# Side-chain replacements in a minibinder against barstar

The target was barstar from Streptacidiphilus, a member of the family of proteins that inhibit the ribonuclease barnase. Its site was largely helical, combining several aspartates with arginines, histidines and small hydrophobic patches.

Target sequence: MSEYSSPDGDTDEAAGVAAAPVRLYRELAAHTFVTLYWRPEVFDRTVERLRAHRFAVVEVNASGWATAEAMHEDLATALDFPDYYGRNLDALNDCLRDVVAGAYGIPADATGFALAFTHYDRFARACPREAQVVLDILADHGRHAAVIGQRVLCLVQSDDPDITFEPVGSMGVAWNPAEWLDARRRA

Starting binder, 63 residues: SKLEQIRNLIKSYKAMAKDAYKQYKKMQKKDPELAAYYKSKYKLYIEILEILFKKEKEEIENQ

A model of the two together, with the target as the first chain:
């Protein structure tokens, strides 16, 4: 099996296979723990790569998130939040901390966790306050995971190629390099 | 160095904890939901600092 866009040869040896999830994580987390995708095929390819490396990838379609309540319902279902989930941003932060810690929502034997949103621009347009804070929460958990030796990423697909967010902590919310490279080829 | 990296993280989380507490106080009447979030964020940063202090002590003892 060929590497995605990697150089040839010696990276595919059996002795190197155990390091492959760490290498993929480092590639994807090189700039930020929250990354933007425009084209669905780039997003889908990244999800496929993560799953091939035994990451738990939870995909959630944000196109129906006209209210914060819709977002809370979908995340609680997708990540198996407990029945007492308070359906507010503080509760969301606490439940995601528990998911990252392995309490529920993802398999215990996963090499990492990725929360992947599709059509996030719909949510951002309808609920700009909440859309920004959700990404801030995921960036925080990505940073915390790195401190404790775990791997947490957030993938954000947007049908709006011009969408921007305020920085999440000290990091920007940046586009995956594949989106940037393809856009530049016309120049 | 590993010790220098740990100390840089401690500095960063101290700054983030101070900011989270400031935001919590700012939002208490203005946006209680966001205030609760910033308070929980502050608590999380304190917990991370405790982990980092333990890692710093261990790293010093290994030198």
């Amino acid at each position: 099996m060929s590497e995605y866009s990697s150089p040839d040869g010696d990276t595919d040896e059996a002795a190197g296979v155990a390091a492959a999830p760490v290498r993929l994580y480092r590639e994807l987390a090189a700039h930020t723990f929250v990354t933007l995708y425009w084209r669905p095929e780039v997003f889908d390819r990244t999800v496929e790569r993560l799953r091939a490396h035994r990451f738990a990838v939870v995909e959630v379609n944000a196109s129906g998130w006209a209210t914060a309540e819709a977002m809370h319902e979908d995340l609680a279902t997708a990540l198996d939040f407990p029945d007492y989930y308070g359906r507010n941003l503080d509760a969301l932060n606490d439940c995601l901390r528990d998911v990252v810690a392995g309490a529920y929502g993802i398999p215990a034997d996963a090499t990492g966790f990725a929360l992947a949103f599709t059509h996030y621009d719909r949510f951002a347009r309808a609920c700009p306050r909440e859309a920004q804070v959700v990404l801030d929460i995921l960036a925080d958990h990505g940073r915390h995971a790195a401190v404790i030796g775990q791997r947490v990423l957030c993938l954000v697909q947007s049908d709006d190629p011009d969408i921007t967010f305020e920085p999440v902590g000290s990091m920007g919310v940046a586009w995956n390099p594949a989106e940037w490279l393809d856009a530049r080829r016309r120049a | 160095s590993k010790l220098e990296q740990i100390r840089n993280l401690i500095k960063s989380y101290k700054a983030m904890a101070k900011d989270a507490y400031k935001q919590y106080k700012k939002m208490q009447k203005k946006d209680p939901e966001l205030a609760a979030y910033y308070k929980s964020k502050y608590k999380l940063y304190i917990e991370i600092l405790e982990i980092l202090f333990k890692k710093e002590k261990e790293e010093i003892e290994n030198q």

The starting binder laid its second helix across the site, from target Leu89 and Arg129, past Asp136 and Asp140, to His144 and Val147. Each variant was built from and compared with the incumbent, the best design so far. All structures and effects were predicted, and none rests on a binding measurement.

## Leu44 to Glu, Tyr45 to Met and Glu47 to Gln

Binder Leu44 rested on target His144, Tyr45 hydrogen-bonded to target Asp140, and Glu47 formed a salt bridge with target Arg97. Replacing all three impaired predicted binding, and the starting design was retained. No reliable pose emerged, but losing the bridge and adding a carboxylate near an acidic surface may both have contributed.

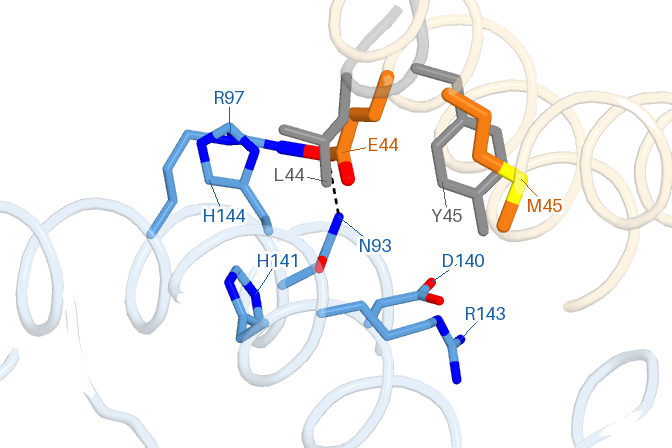
Leu44 to Glu and Tyr45 to Met near target Arg97, Asp140 and His144, with old side chains gray, new ones orange and target residues blue. Only one of the repeated predictions is pictured each time, with dashes for its possible hydrogen bonds; the discussion ignores those that don't recur across predictions.

## Met16 to Phe and Tyr45 to Lys

Binder Met16, in the first helix, grazed target Arg143, while Tyr45 lay against target Asp140. The variant was predicted to bind far more tightly and became the incumbent. Phe16 packed against target Arg143, and Lys45 formed a salt bridge with target Asp140 and a hydrogen bond to His144. Binder Tyr13 also gained contact with target Val147. An aromatic face suits arginine's flat charged group, and lysine complements aspartate, so either replacement could have helped.

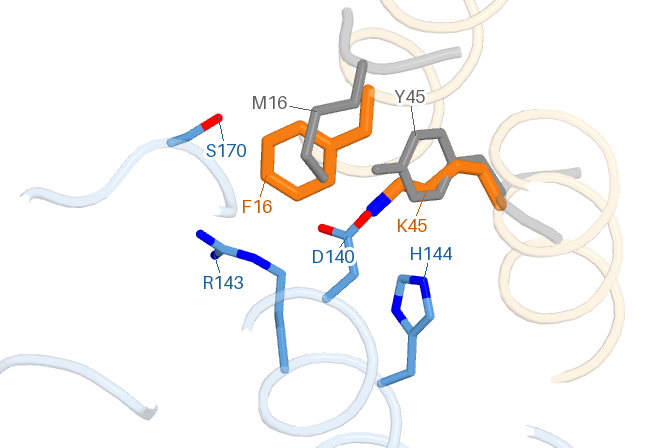
Met16 to Phe and Tyr45 to Lys beside target Asp140, Arg143, His144 and Ser170.

## Lys14 to Ile, Ile46 to Lys and Lys55 to Arg

Binder Lys14 and Ile46 had no persistent target contacts, and Lys55 only brushed target Val147. The modelled variant engaged the target about as strongly as the incumbent and was not kept. Arg55 packed against target Val147 and hydrogen-bonded to its backbone, but binder Ser40 lost a hydrogen bond to target Asn93. Gains and losses across the interface may have cancelled.

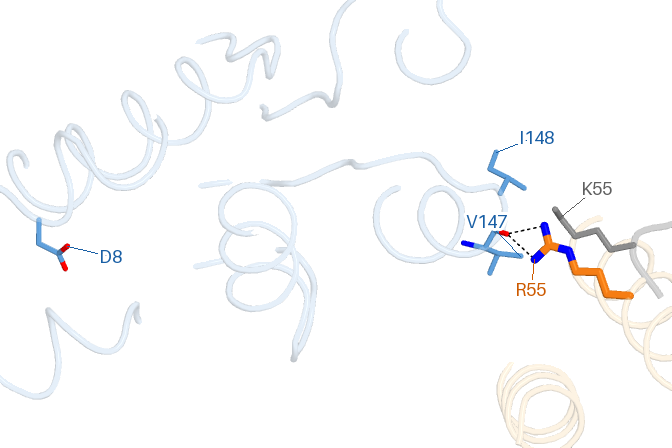
Lys55 to Arg beside target Val147 and Ile148.

## Lys14 to Ile, Ala20 to Asp and Glu58 to Lys

None of these binder residues touched the target consistently. When the replacements were introduced, predicted binding improved, and all three were carried forward. Ile14 and Lys58 stayed out of contact, while Asp20 sat near target Asp140, normally an unfavorable pairing. These local contacts did not explain the gain. It may have been indirect, since binder Leu34 now met target Val133 and binder Tyr37 hydrogen-bonded to the backbone of target Ile137.

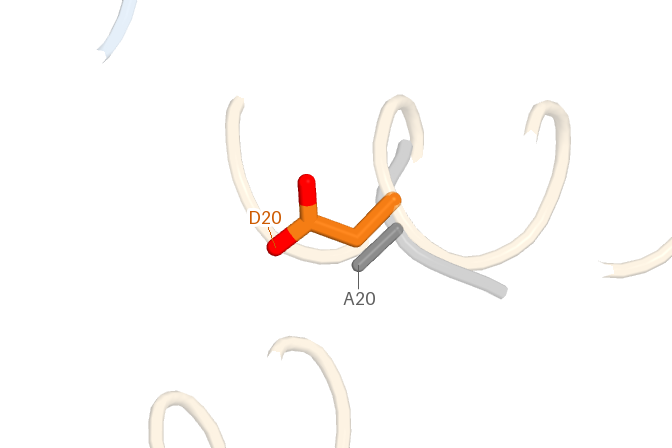
Ala20 to Asp, with no target residue close enough to be drawn.

## Tyr13 to Trp, Phe16 to Thr and Glu33 to Met

Binder Tyr13 contacted target Arg143, His144 and Val147, and Phe16 lay against target Arg143 and Ser170. Binder Glu33 paired with target Arg129 and hydrogen-bonded to the Leu89 backbone. After the replacements, computed affinity fell sharply, and the incumbent stood. The variant could not be placed reliably, perhaps because aromatic packing and a distant polar anchor were disturbed together.

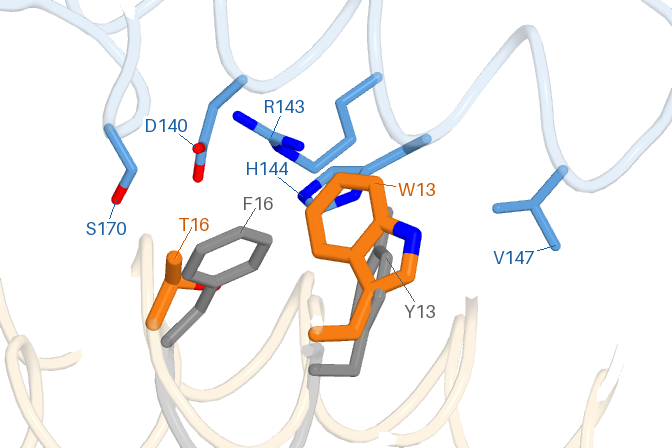
Tyr13 to Trp and Phe16 to Thr, overlaid on the earlier pose near target Arg143, His144 and Val147.

## Leu34 to Ala, Leu44 to Val and Glu47 to Leu

Binder Leu34 touched target Val133, Leu44 lay against target Arg97 and His144, and Glu47 paired with that arginine. The changes greatly impaired predicted binding and were discarded. The pose was uncertain. Shorter side chains at 34 and 44 probably reduced packing, and leucine at 47 could not supply a salt bridge.

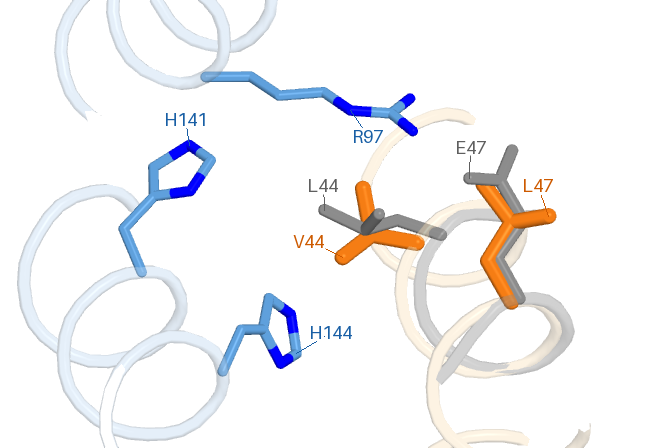
Leu44 to Val and Glu47 to Leu, overlaid on the earlier pose near target Arg97, His141 and His144.

## Glu33 to Tyr and Lys41 to Met

Binder Glu33 bridged to target Arg129, and Lys41 to both target Asp136 and Asp140. The variant was predicted to bind far more loosely than the incumbent and was dropped. No dependable complex was obtained. Both new side chains were neutral, suggesting that the loss of complementary charges was costly.

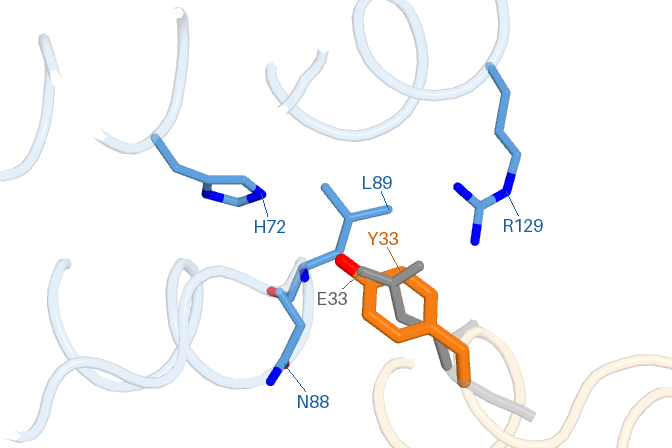
Glu33 to Tyr, overlaid on the earlier pose near target Asn88, Leu89 and Arg129.

## Asp31 to Trp and Ser40 to Tyr

Asp31, in the binder's loop, paired with target Arg129, and binder Ser40 hydrogen-bonded to target Asp90. The modelled variant engaged the target much less strongly than the incumbent and was set aside. Its placement was unresolved, but large rings plausibly fitted poorly where short polar groups had met the target.

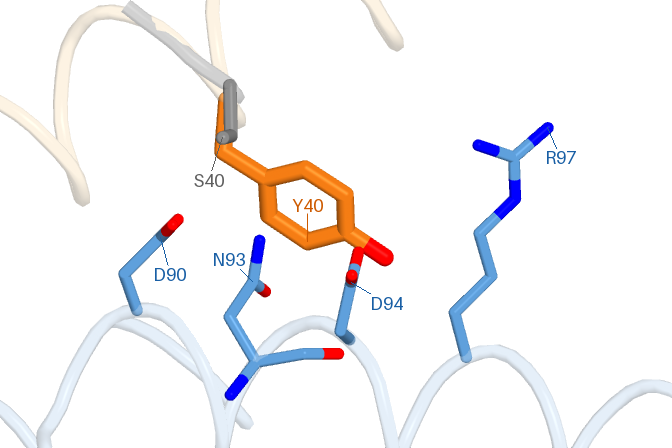
Ser40 to Tyr, overlaid on the earlier pose near target Asp90, Asn93 and Asp94.

## Asp31 to Thr and Ile48 to Trp

Binder Asp31 supplied a negative charge to target Arg129, while Ile48 sat against target His144 and Val147. With these replacements, predicted binding was greatly weakened, and neither was kept. No pose was trustworthy. Threonine gave up the charge, and tryptophan may have been too bulky for the space isoleucine filled.

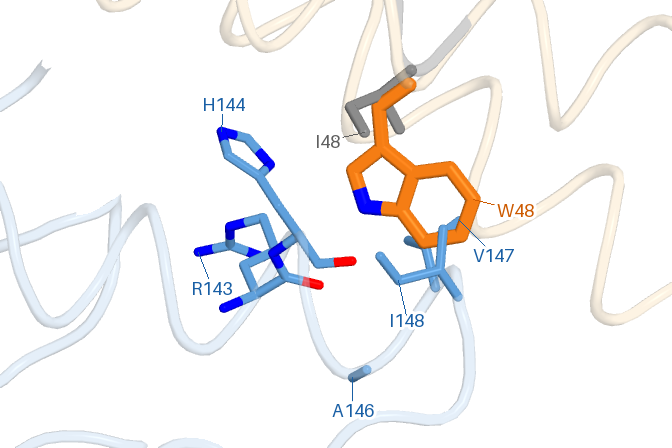
Ile48 to Trp, overlaid on the earlier pose near target His144, Val147 and Ile148.

## Phe16 to Glu, Lys41 to Tyr and Ile51 to Tyr

Binder Phe16 rested on target Arg143 and Ser170, Lys41 bridged target Asp136 and Asp140, and Ile51 touched target Ile148. The variant showed a large loss of predicted affinity and was rejected. New contacts could not be assigned. Removing a positive charge and adding a negative one probably suited the site's acidic center poorly.

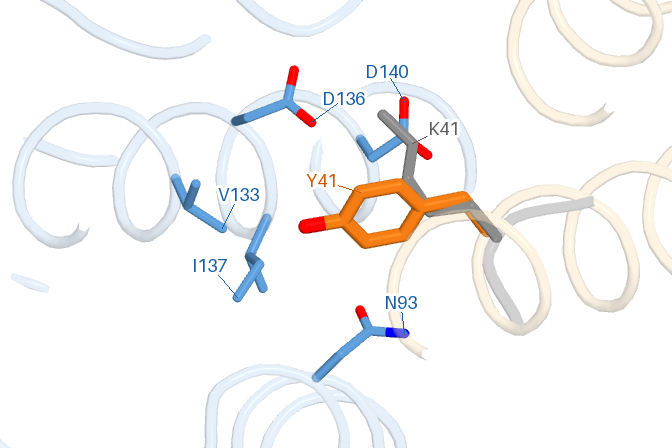
Lys41 to Tyr, overlaid on the earlier pose near target Asp136, Ile137 and Asp140.

## Phe16 to Met, Leu34 to Met and Ile51 to Glu

These binder residues lay against target Arg143 and Ser170, Val133, and Ile148, respectively. Changing them severely impaired computed binding, so the incumbent remained. Met16 kept contact with target Arg143 but not Ser170, Met34 only skimmed target Leu89 and Arg129, and Glu51 met target Ile148. Poorer packing and a charge against a hydrophobic side chain were plausible causes.

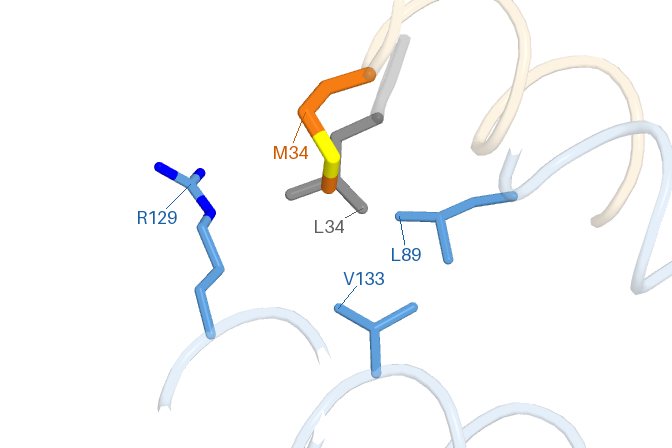
Leu34 to Met beside target Leu89, Arg129 and Val133.

## Lys41 to Glu and Lys55 to Arg

Binder Lys41 paired with target Asp136 and Asp140, and in this incumbent Lys55 hydrogen-bonded to the backbone of target Val147. Binding was predicted to be far looser, and the variant was discarded. Although it had no reliable pose, repulsion between Glu41 and the aspartates was the likelier cause, since Arg55 had appeared earlier without net harm.

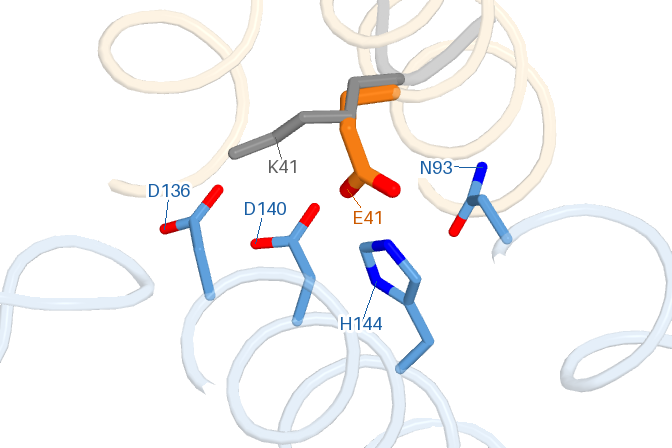
Lys41 to Glu, overlaid on the earlier pose near target Asp136 and Asp140.

## Lys45 to Gly and Lys55 to Arg

Binder Lys45 bridged to target Asp140 and leaned on His144, while Lys55 contacted target Val147. The modelled variant engaged the target more strongly and became the incumbent. Gly45 scarcely reached target His144, and Arg55 reproduced the lysine's contacts. Binder Lys41 now packed against target Asp140 without a salt bridge and lay near the like-charged target Arg143.

Binder Asp20 was no longer close to target Asp140, which may have eased repulsion, but the contacts did not clearly explain the gain. The salt bridge from position 45 was evidently dispensable here.

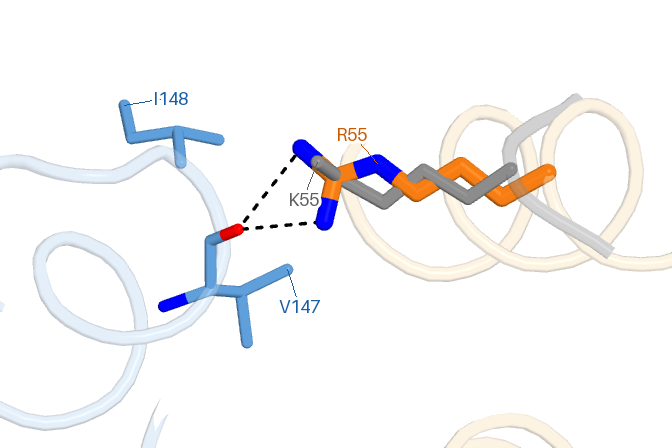
Lys55 to Arg beside target Val147 and Ile148.

## Phe16 to Leu, Leu34 to Tyr and Ala36 to Leu

Binder Phe16 contacted target Arg143 and Ser170, Leu34 met target Val133, and Ala36 sat against target Asp90. When the three were replaced, predicted binding weakened greatly, and the incumbent was retained. The binding geometry was uncertain. Larger residues at 34 and 36 may have crowded the interface while position 16 lost its aromatic face.

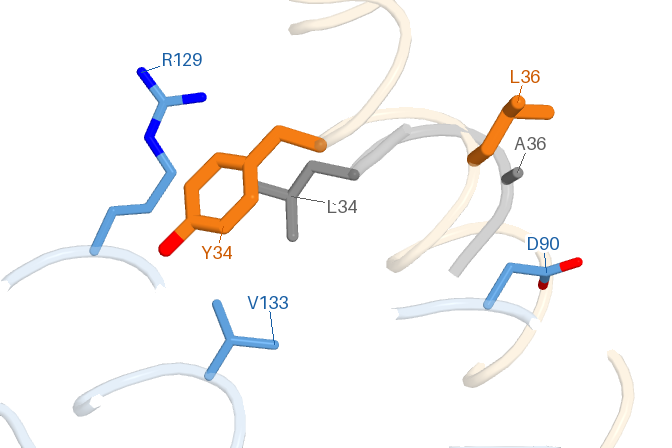
Leu34 to Tyr and Ala36 to Leu near target Asp90, Arg129 and Val133.

## Leu9 to His and Lys41 to His

Binder Leu9 had no lasting target contact, whereas Lys41 paired with target Asp136. After the replacements, expected affinity dropped steeply, and the variant was not kept. No convincing pose was found. Histidine, shorter than lysine and mostly neutral, probably could not sustain the salt bridge, and at position 9 it may have disturbed the binder's own packing.

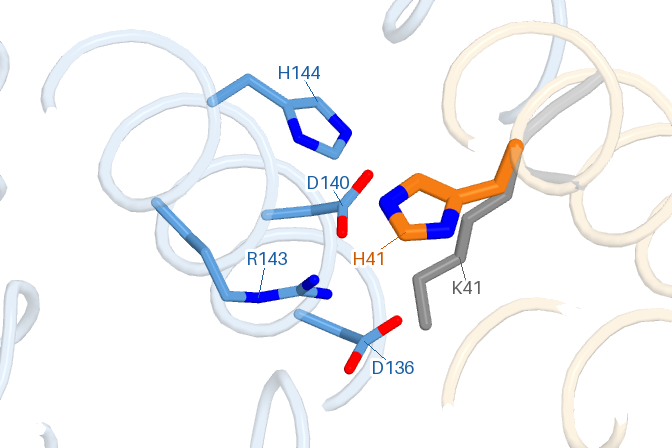
Lys41 to His, overlaid on the earlier pose near target Asp136, Asp140 and Arg143.

## Phe16 to Ser and Arg55 to Asp

Binder Phe16 lay on target Arg143 and Ser170, and Arg55 bonded to the backbone of target Val147. A large impairment of predicted binding followed their replacement, and the incumbent stood. Ser16 hydrogen-bonded to both former partners, but Asp55 had no stable contact. The binder shifted, and its Glu33 lost hold of target Asn88 and Leu89. The new hydrogen bonds apparently did not compensate.

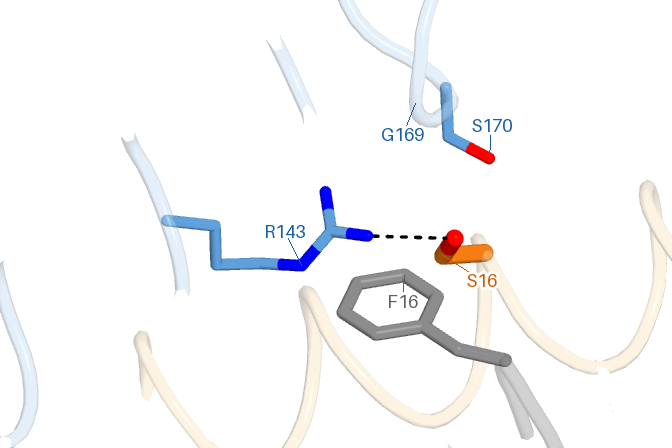
Phe16 to Ser beside target Arg143, Gly169 and Ser170.

## Leu9 to Val and Lys41 to Arg

Binder Leu9 lacked a regular target partner, while Lys41 bridged to target Asp136 and touched Asp140. The variant was predicted to bind far more loosely and was rejected. Val9 grazed target Val147, and Arg41 bridged both aspartates while remaining near target Arg143. These contacts did not account for the loss, which could have come from either replacement.

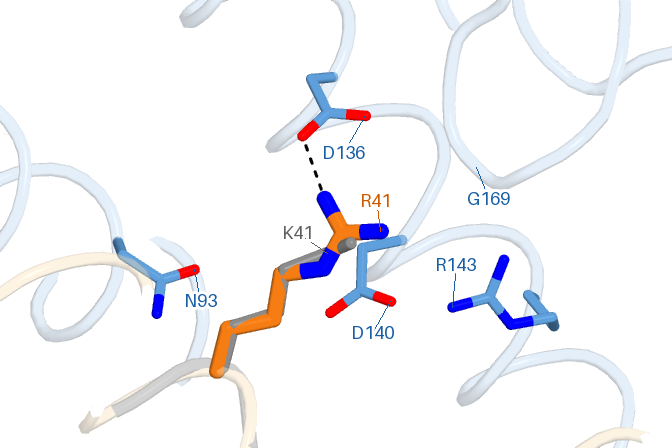
Lys41 to Arg beside target Asp136, Asp140 and Arg143.

## Glu33 to Ala and Ile48 to Met

Binder Glu33 held target Asn88, Leu89 and Arg129, and Ile48 rested on target His144 and Val147. The modelled variant engaged the target less strongly than the incumbent and was dropped. Met48 preserved both contacts, but Ala33 merely brushed target Arg129, and binder Lys41 lost its bridge to target Asp136. Removal of the glutamate was the likelier cause.

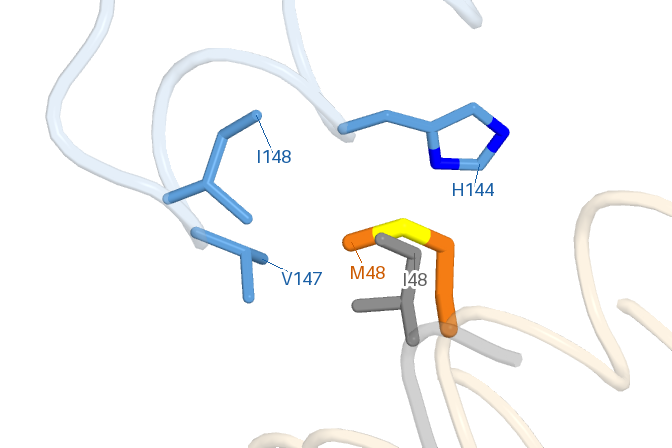
Ile48 to Met beside target His144, Val147 and Ile148.

## The final design and what the target favors

The best design carried Lys14 to Ile, Met16 to Phe, Ala20 to Asp, Tyr45 to Gly, Lys55 to Arg and Glu58 to Lys. It was predicted to bind far better than the starting design, with a confidently modelled interface.

Final sequence: SKLEQIRNLIKSYIAFAKDDYKQYKKMQKKDPELAAYYKSKYKLGIEILEILFKREKKEIENQ

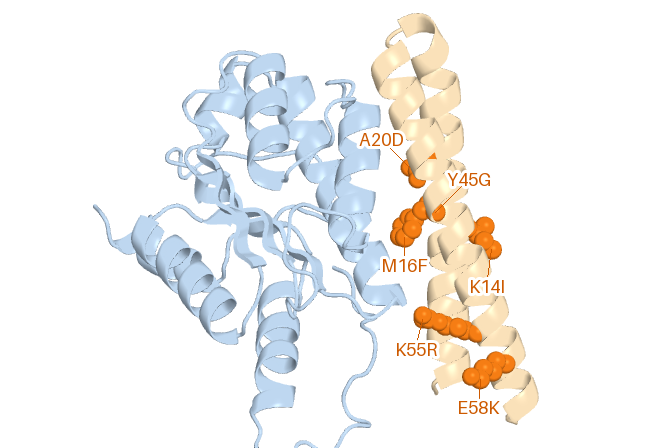
The final complex, with the target pale blue, the binder pale orange and side chains that differ from the start as orange spheres.

Because replacements always came in groups, preferences at single positions remain inferences. The predictions favored matching the target's charges locally: binder Asp31 and Glu33 against target Arg129, binder Glu47 against target Arg97, and binder Lys41 against target Asp136. Every variant that replaced Lys41 fared far worse, even with arginine. Binder Tyr37 and Ser40 added hydrogen bonds to target Asp136 and Asp90, respectively.

Around this polar center, the predictions favored aromatic binder residues at 13 and 16 against target Arg143, and aliphatic ones at 34, 44, 48 and 52 along target Val133, His144 and Val147. A long basic side chain at binder position 55 reached the backbone of target Val147, whereas position 45 needed no side chain. They disfavored neutralizing or reversing the anchoring charges, giving up the ring at 16, placing acids at 44, 51 or 55, and adding bulk at 34, 36, 40 or 48.